# An antibody Fv against a Rhizobium BON domain-containing protein

How does an antibody grip a greasy patch with charged edges? This site on a BON domain-containing protein from Rhizobium offers helical alanine, leucine and isoleucine side chains, bordered by glutamates and a lysine. Burying the former is generally favorable, while the latter need water or polar partners.

Target sequence: MSFEPESLSYDQLASVQAAVSAEPDLESSSISVSMIGRSLLLEGYVAGYGDREKATAIAALIAGPENVHDRMQDREEING

Starting Fv: VH: QVQLQESGPGLVKPSETLSLTCAVSGHSISGGYLWGWIRQPPGRGLEWIGSIFNSEFTRTNPSLKSRATISVDTSKNQFSLKLNSVTAADTAVYYCARTDIFHRYIDYWGQGTLVTVSS VL: DIQLTQSPSFLSASVGDRVTIICRASQGVYNYFAWYQQKPGKAPKLLIYAVSKLQSGVPSRFSGSGSGTEFTLTISSLQPEDFATYYCQQAYSSPGTFGQGTKVEIK

Co-folded model of the target and the binder:
Amino acid sequence: MSFEPESLSYDQLASVQAAVSAEPDLESSSISVSMIGRSLLLEGYVAGYGDREKATAIAALIAGPENVHDRMQDREEING
Amino acid sequence: QVQLQESGPGLVKPSETLSLTCAVSGHSISGGYLWGWIRQPPGRGLEWIGSIFNSEFTRTNPSLKSRATISVDTSKNQFSLKLNSVTAADTAVYYCARTDIFHRYIDYWGQGTLVTVSS
Amino acid sequence: DIQLTQSPSFLSASVGDRVTIICRASQGVYNYFAWYQQKPGKAPKLLIYAVSKLQSGVPSRFSGSGSGTEFTLTISSLQPEDFATYYCQQAYSSPGTFGQGTKVEIK
């Protein structure tokens, strides 16, 4: 009897990529989405907490909050 | 400013399909929110039916055993519910709703429309 | 499915009373948690989102708190217009679910 893992489908990954790319007010050109095991991995760069939160919220909406890993880095801070 | 208004038949015969449309004004349905349906049997609590994001990602309550379909017509700024094979247990007030994506709360509800399933 | 159980299911209180409604979830829901008020014949209305954040236009006598599996809605001084049924909601896990409701009547 095979044990099928509960994991994201490739269609869900594509949906997250499309939704992140299409979201107004989110700069996503430096964000990549991939699958690692049963989870989505967000990598790349964000300008600030607004973009990180928005990208993460979209991914969590489609894949579930427990299945999203945020490995994005902030762009270099500009100290005043 | 944002308003949601349900429309559709108030009486549906058993085994037929319940069809409702939600017209949205004051905001485009094309971005940023979940659009969905909730129902409330008379004198009872609230049950989430399903929602759709960006016309592409749909979820429905497994308790409805795939009887529910949600669709979007972006040119009319409307979204719709079809619930097939209805029984008396599907008699309820049906609400359309807008849900925030960040914390997933419903910030706008339609006024509700009663659908009675009866012979 | 995450089940939400409200306590009490029904209460009767006087104008000016402090009212507390508790909602318990069968598992943790983080801050994907909200409270709604529903008056007879009307749609529900959002009161509190993200556990403790007050929706615009909602009187400050309403407040929310909690974490993990237990959440509380408090009305600091009950007013005549507050008679209604109150529902909690989680949207952490699909399907999103609601508590069974708490009916508040004013004496």
């Amino acid at each position: 009897m095979s044990f099928e893992p509960e994991s994201l489908s490739y269609d869900q990954l594509a949906s997250v990529q499309a939704a992140v790319s299409a979201e107004p007010d989110l700069e996503s050109s430096s964000i990549s989405v991939s699958m690692i095991g049963r989870s989505l991995l967000l990598e790349g760069y964000v300008a600030g907490y607004g973009d990180r939160e928005k990208a993460t919220a979209i991914a969590a909406l489609i894949a579930g909050p427990e299945n999203v890993h945020d490995r994005m880095q902030d762009r270099e801070e500009i100290n005043g | 400013q944002v308003q949601l208004q349900e429309s559709g038949p108030g009486l549906v015969k058993p085994s037929e399909t319940l069809s409702l449309t939600c017209a949205v004004s004051g905001h485009s349905i094309s971005g940023g929110y979940l659009w969905g349906w909730i129902r409330q049997p008379p004198g009872r609590g609230l049950e989430w039916i399903g929602s759709i994001f960006n016309s592409e990602f749909t979820r429905t309550n497994p308790s409805l055993k795939s009887r529910a379909t949600i669709s979007v017509d972006t040119s009319k700024n409307q979204f719709s519910l079809k619930l097939n094979s209805v029984t008396a247990a599907d008699t309820a007030v049906y609400y359309c709703a807008r849900t925030d994506i960040f914390h997933r709360y419903i910030d706008y509800w339609g006024q509700g429309t009663l659908v009675t399933v009866s012979s | 499915d995450i089940q939400l159980t409200q306590s009490p299911s029904f209460l009767s209180a006087s104008v000016g009373d402090r009212v507390t409604i508790i909602c318990r979830a069968s598992q943790g829901v983080y801050n994907y948690f909200a409270w709604y008020q529903q008056k007879p014949g009307k749609a529900p209305k959002l009161l509190i989102y993200a556990v403790s954040k007050l929706q615009s236009g909602v009187p400050s006598r309403f407040s929310g708190s909690g974490s993990g599996t237990e959440f509380t809605l408090t009305i600091s001084s009950l007013q005549p217009e507050d008679f209604a049924t109150y529902y909690c909601q989680q949207a952490y896990s699909s399907p999103g679910t609601f508590g069974q409701g708490t009916k508040v009547e004013i004496k």

Every structure and outcome here comes from computer prediction, with no laboratory measurement behind it. Residues are numbered sequentially along each chain, and each trial modifies the current lead, initially the starting Fv.

## Trial 1: heavy Gly32→Ser / heavy Arg104→Gly / light Tyr92→Asn

Heavy Gly32 grazes target Glu23, heavy Arg104 hydrogen-bonds to the target's Ala60 backbone and rests on Leu61, and light Tyr92 lies against target Pro65. What do these substitutions do together?

Prediction: Binding is predicted to diminish. No reliable pose emerges. Removing two large contacting side chains may be responsible, but the effects cannot be separated.

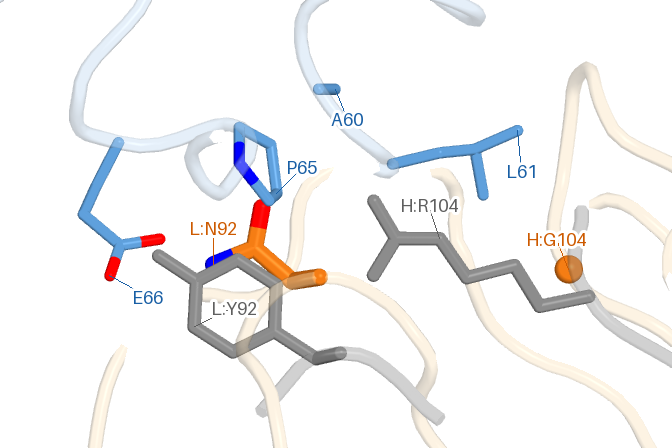
Heavy Arg104→Gly / light Tyr92→Asn near target Ala60, Leu61, Pro65 and Glu66, with old side chains gray, new ones orange and target residues blue. The close-ups each come from a single predicted structure, whose polar contacts are dashed; the description keeps to bonds found in a majority of the models.

## Trial 2: heavy Arg104→Ile

Can isoleucine alone replace the arginine touching target Ala60 and Leu61?

Prediction: Predicted affinity falls, and the placement is uncertain. Isoleucine cannot supply the side-chain hydrogen bond, which this lead may depend on.

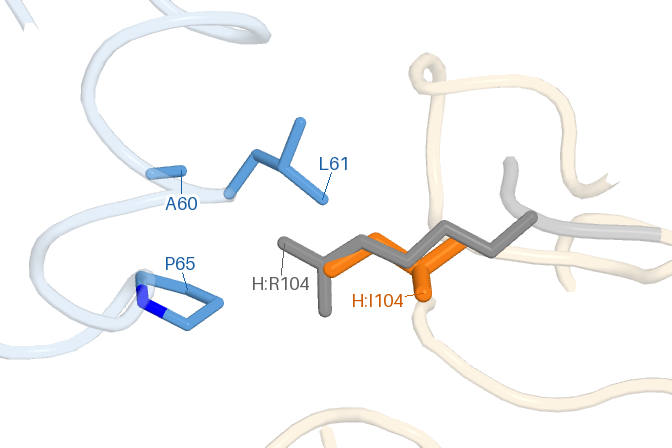
Heavy Arg104→Ile beside target Ala60, Leu61 and Pro65.

## Trial 3: heavy Gly32→Arg

Glycine hardly reaches target Glu23. What happens with a long, positive side chain?

Prediction: The variant comes out behind in the prediction. Without a dependable pose, no salt bridge can be claimed; arginine may simply be too bulky here.

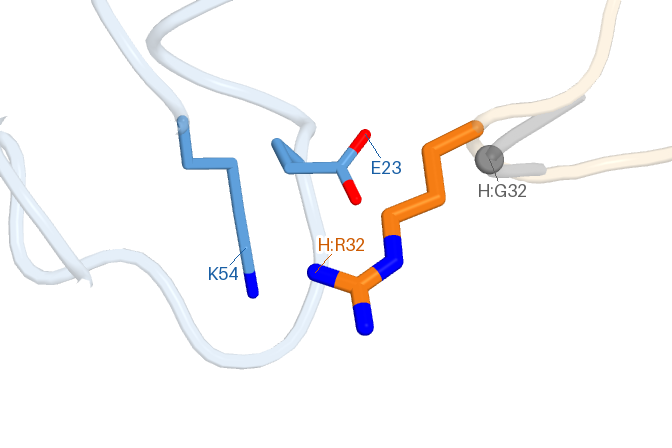
Heavy Gly32→Arg near target Glu23 and Lys54, overlaid on the lead's pose.

## Trial 4: heavy Arg104→Lys

Lysine keeps the positive charge. Can it stand in at target Ala60 and Leu61?

Prediction: Predicted affinity decreases, with no settled pose. Charge alone seems insufficient, perhaps because arginine's reach and hydrogen-bonding geometry matter.

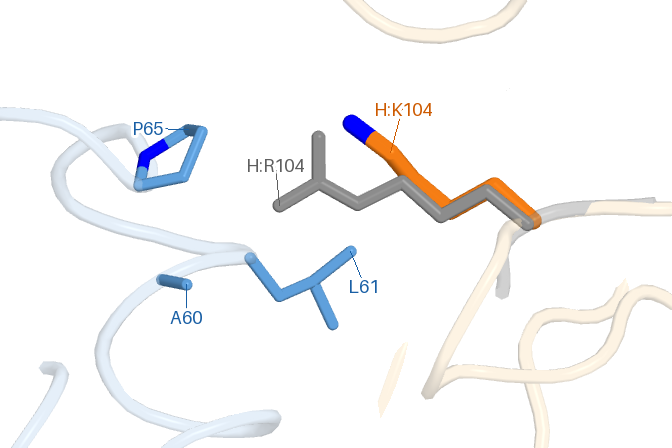
Heavy Arg104→Lys beside target Ala60, Leu61 and Pro65.

## Trial 5: heavy Gly32→Asn / heavy Leu34→Arg / heavy Arg59→Asp

Heavy Gly32 skirts target Glu23, heavy Leu34 touches target Leu61, and heavy Arg59 hydrogen-bonds to the target's Ile62 backbone. How does this more polar set fare?

Prediction: It is predicted to diminish binding. The pose is unresolved, though putting a charge against target Leu61 is one plausible cost.

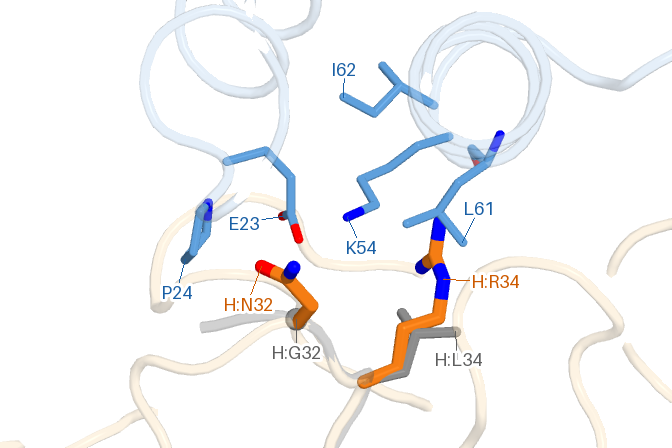
Heavy Gly32→Asn / heavy Leu34→Arg near target Glu23, Leu61 and Ile62, overlaid on the lead's pose.

## Trial 6: heavy Leu34→Gly / heavy Phe53→Ile / heavy Arg104→Lys

All three original residues contact target Leu61, and heavy Phe53 also meets target Ile58. What if each gets smaller?

Prediction: Predicted affinity falls. The model finds no convincing placement, possibly because too much packing disappears, although the lysine is already unfavorable alone.

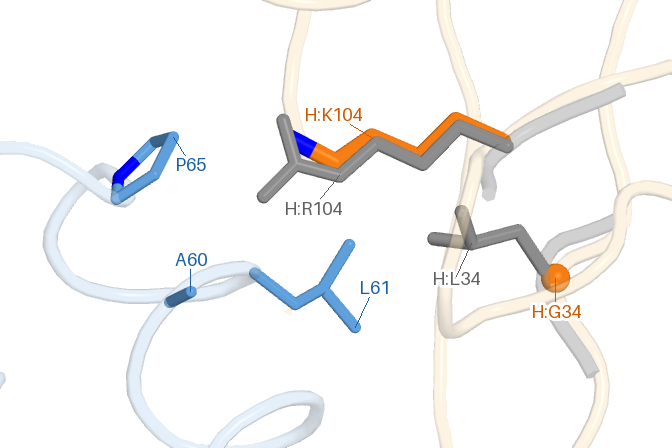
Heavy Arg104→Lys / heavy Leu34→Gly around target Ala60, Leu61 and Pro65, overlaid on the lead's pose.

## Trial 7: heavy Phe102→Met / light Tyr32→Val / light Tyr92→Ala

Heavy Phe102 covers target Glu53, Lys54 and Ala57, while both light tyrosines touch target Pro65. Can aliphatic side chains do these jobs?

Prediction: This combination comes out behind in the prediction and lacks a trustworthy pose. Aromatic rings often stack well on proline, so losing them may contribute.

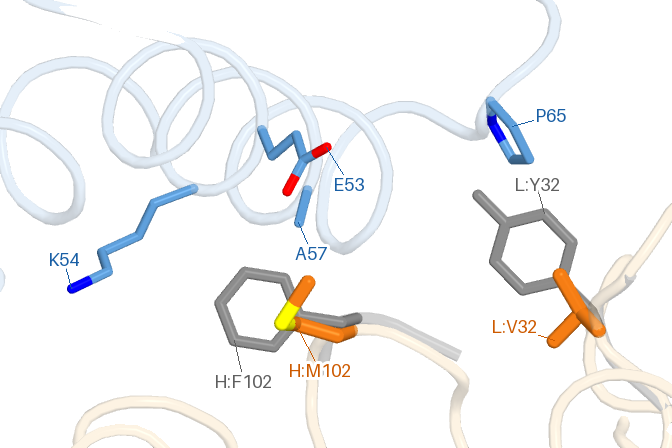
Heavy Phe102→Met / light Tyr32→Val near target Glu53, Lys54, Ala57 and Pro65, overlaid on the lead's pose.

## Trial 8: heavy Phe53→Ile / heavy Arg104→Ala / light Tyr32→Asp

Heavy Phe53 meets target Ile58 and Leu61, heavy Arg104 meets target Ala60 and Leu61, and light Tyr32 meets target Pro65. What follows from replacing all three?

Prediction: Predicted affinity decreases, leaving the pose in doubt. Reduced packing or a new negative charge near an acidic loop could explain it.

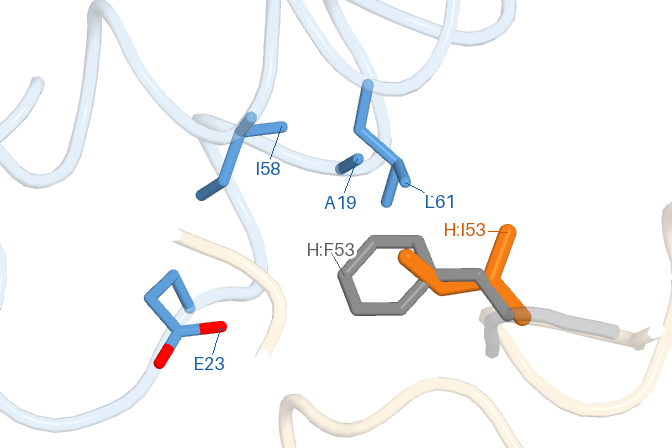
Heavy Phe53→Ile near target Ala19, Glu23, Ile58 and Leu61, overlaid on the lead's pose.

## Trial 9: heavy Phe57→Ile

This phenylalanine leans on target Ile62. How does a branched side chain compare?

Prediction: The substitution is predicted to boost binding and is carried forward. Heavy Ile57 touches target Ser15, Val16, Ala19, Leu61 and Ile62. Nearby, heavy Asn54 gains a hydrogen bond to target Glu23, and heavy Glu56 meets target Ala18 and Ala19. The compact isoleucine probably lets the loop settle against both helices.

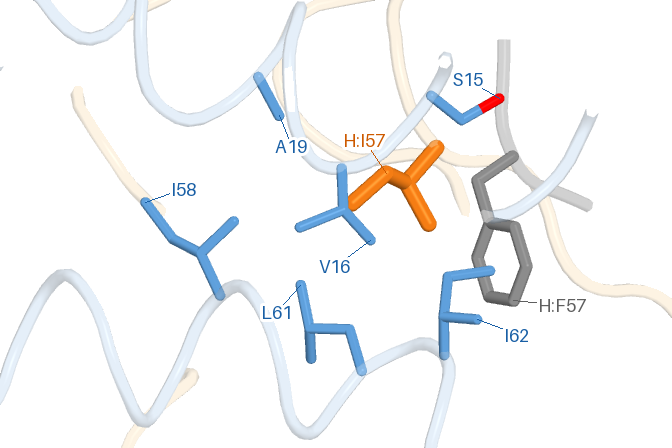
Heavy Phe57→Ile among target Ser15, Val16, Ala19, Leu61 and Ile62.

## Trial 10: heavy Phe102→Tyr

The ring lies over target Glu53, Lys54 and Ala57. What does adding a hydroxyl do?

Prediction: Predicted affinity rises, and the tyrosine joins the current lead. Its contacts are unchanged, so they do not explain the gain. A hydroxyl may suit these charged surroundings.

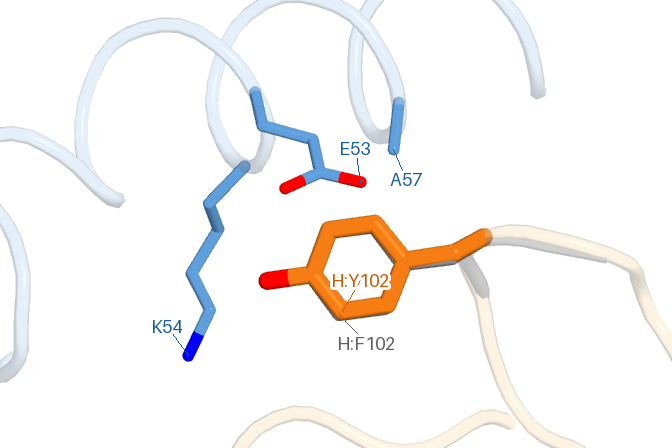
Heavy Phe102→Tyr against target Glu53, Lys54 and Ala57.

## Trial 11: heavy Arg104→Leu

In the current lead, this arginine still hydrogen-bonds to the target's Ala60 backbone. How does leucine fare?

Prediction: It comes out behind in the prediction. Heavy Leu104 only brushes target Leu61, which heavy Arg59 now also leans on. In this setting, leucine apparently gives up the hydrogen bond for little packing.

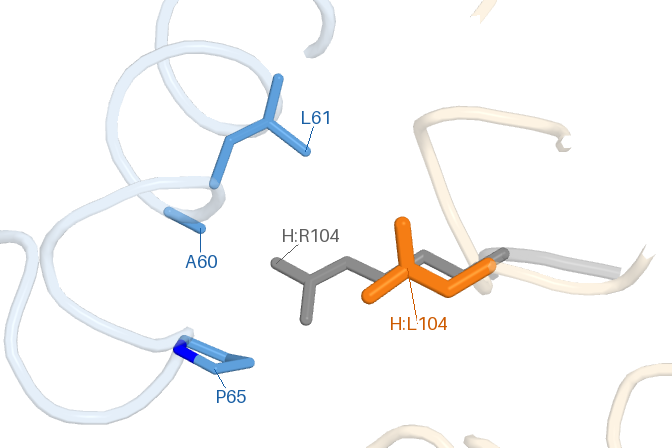
Heavy Arg104→Leu beside target Ala60, Leu61 and Pro65.

## Trial 12: heavy Leu34→Val / heavy Ile101→Phe / light Tyr32→Glu

The original residues contact target Leu61, Ala57 and Pro65, respectively. What happens when their sizes and charge change?

Prediction: Predicted affinity falls sharply, and no credible pose remains. The phenylalanine may crowd the helix, or the glutamate may suit the proline poorly; neither is isolated.

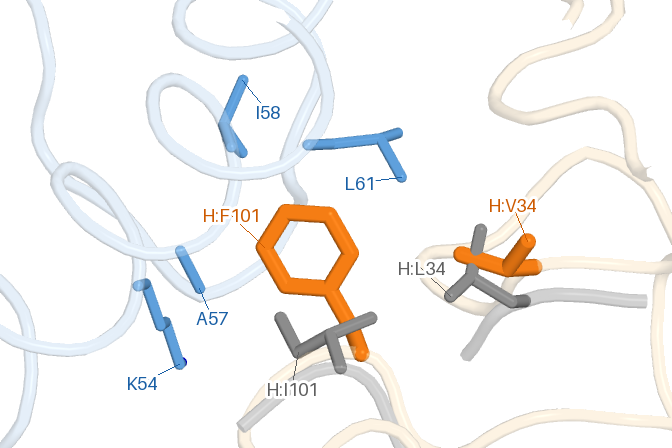
Heavy Ile101→Phe / heavy Leu34→Val near target Lys54, Ala57, Ile58 and Leu61.

## Trial 13: heavy Leu34→Arg / heavy Phe53→Tyr / light Tyr92→Phe

Heavy Leu34 touches target Leu61, and heavy Phe53 touches target Ala19, Ile58 and Leu61. Light Tyr92 rests on target Pro65 and Glu66, hydrogen-bonding to the latter. Where does this combination land?

Prediction: It comes out far behind in the prediction, with no reliable placement. As in trial 5, arginine beside target Leu61 is a suspect, though not a proven one.

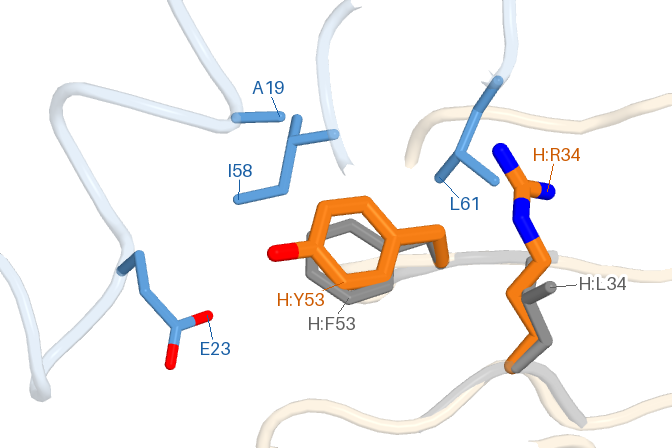
Heavy Phe53→Tyr / heavy Leu34→Arg near target Ala19, Glu23, Ile58 and Leu61, overlaid on the lead's pose.

## Trial 14: heavy Phe53→Tyr / heavy Asn54→Gln / heavy Arg59→Ile

Heavy Phe53 sits on target Ala19, Ile58 and Leu61. Heavy Asn54 hydrogen-bonds to target Glu23, and heavy Arg59 now does so to the target's Leu61 backbone. What do these replacements bring?

Prediction: Predicted affinity increases, and all three are kept. Heavy Tyr53 retains the ring's contacts and adds a hydrogen bond to target Glu23, which heavy Gln54 also engages. Heavy Ile59 rests against target Leu61. The set seems to match polar groups to the edge and hydrocarbon to the center, and suggests tyrosine was not itself the problem in trial 13.

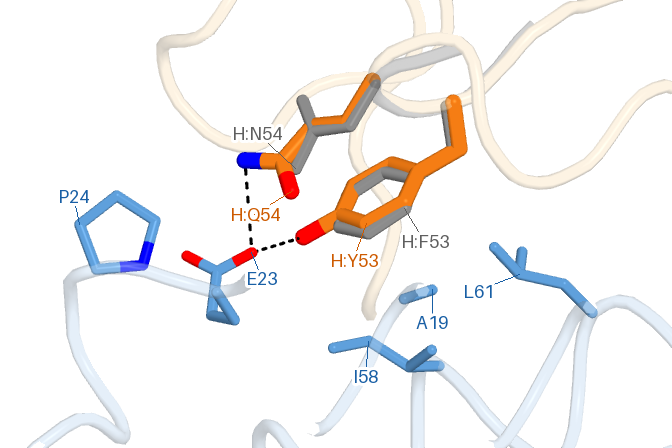
Heavy Phe53→Tyr / heavy Asn54→Gln near target Ala19, Glu23, Ile58 and Leu61.

## Trial 15: heavy Gly32→Ser / heavy Leu34→Ala / heavy Arg104→Leu

Heavy Gly32 has no lasting contact, heavy Leu34 touches target Leu61, and heavy Arg104 hydrogen-bonds to the target's Ala60 backbone. How do these substitutions combine?

Prediction: Together they are predicted to boost binding and become the current lead. Heavy Ser32 hydrogen-bonds to target Glu23, heavy Ala34 still touches target Leu61, and heavy Leu104 now nestles against target Leu61 and Pro65.

Elsewhere, heavy Gln54 gains packing and a backbone hydrogen bond at target Ala19, and light Gln27 bonds to target Glu66. Heavy Tyr53 loses target Ala19, and heavy Glu56 loses target Ser15 and Ala18. Why does leucine fare differently than in trial 11? The smaller alanine may allow closer seating, but trial 14 has also changed the surroundings.

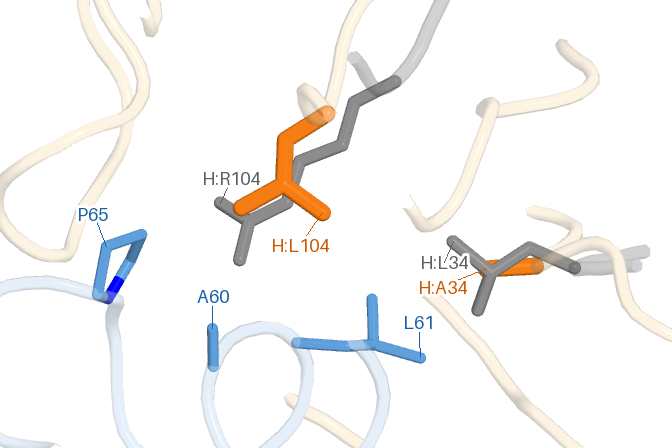
Heavy Arg104→Leu / heavy Leu34→Ala around target Ala60, Leu61 and Pro65.

## Trial 16: heavy Ser32→Gly

This serine hydrogen-bonds to target Glu23. What happens when glycine returns?

Prediction: Predicted affinity is essentially unchanged, so the current lead stays. The hydrogen bond disappears, while heavy Ile59 gains contact with target Ile62. Serine therefore seems to contribute little to the preceding gain.

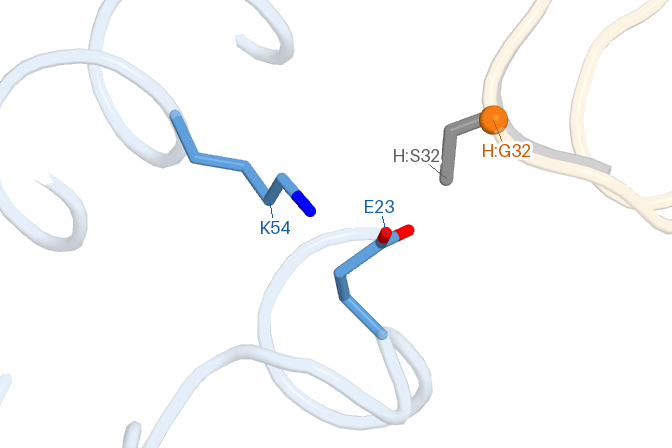
Heavy Ser32→Gly near target Glu23 and Lys54.

## What this target favors

The best design comes from trial 15. Its interface is confidently modelled, and its predicted affinity is far above the start's.

Final Fv: VH: QVQLQESGPGLVKPSETLSLTCAVSGHSISGSYAWGWIRQPPGRGLEWIGSIYQSEITITNPSLKSRATISVDTSKNQFSLKLNSVTAADTAVYYCARTDIYHLYIDYWGQGTLVTVSS VL: DIQLTQSPSFLSASVGDRVTIICRASQGVYNYFAWYQQKPGKAPKLLIYAVSKLQSGVPSRFSGSGSGTEFTLTISSLQPEDFATYYCQQAYSSPGTFGQGTKVEIK

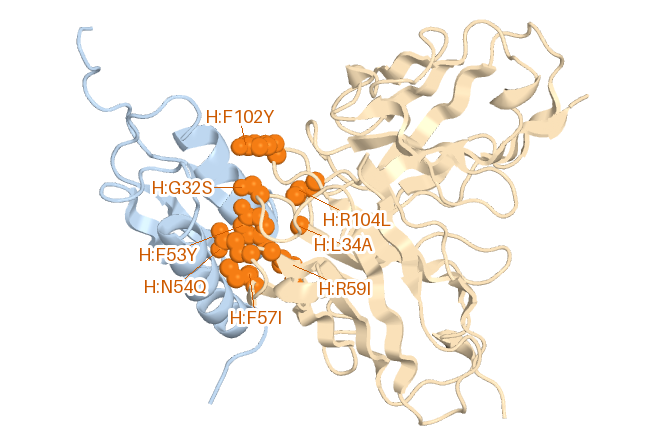
The final complex, with the target pale blue, the binder pale orange and side chains that differ from the start as orange spheres.

The predictions favor a close hydrophobic fit around target Leu61, supplied by heavy Ala34, Tyr53, Ile59 and Leu104. Heavy Ile57 extends it toward target Ser15, Ala19 and Ile62, and heavy Ile101 covers target Ala57.

At the edges, they favor neutral polar groups: heavy Tyr53 and Gln54 at target Glu23, heavy Tyr102 over target Glu53 and Lys54, and light Gln27 and Ser93 at target Glu66. Light Tyr32 and Tyr92 hold target Pro65, and heavy position 32 accepts glycine or serine.

They argue against arginine at heavy position 32 and, from combined substitutions only, against arginine at heavy position 34 or removing the light tyrosines. Avoid replacing heavy Arg104 in isolation: leucine is favored there only alongside other changes around target Leu61.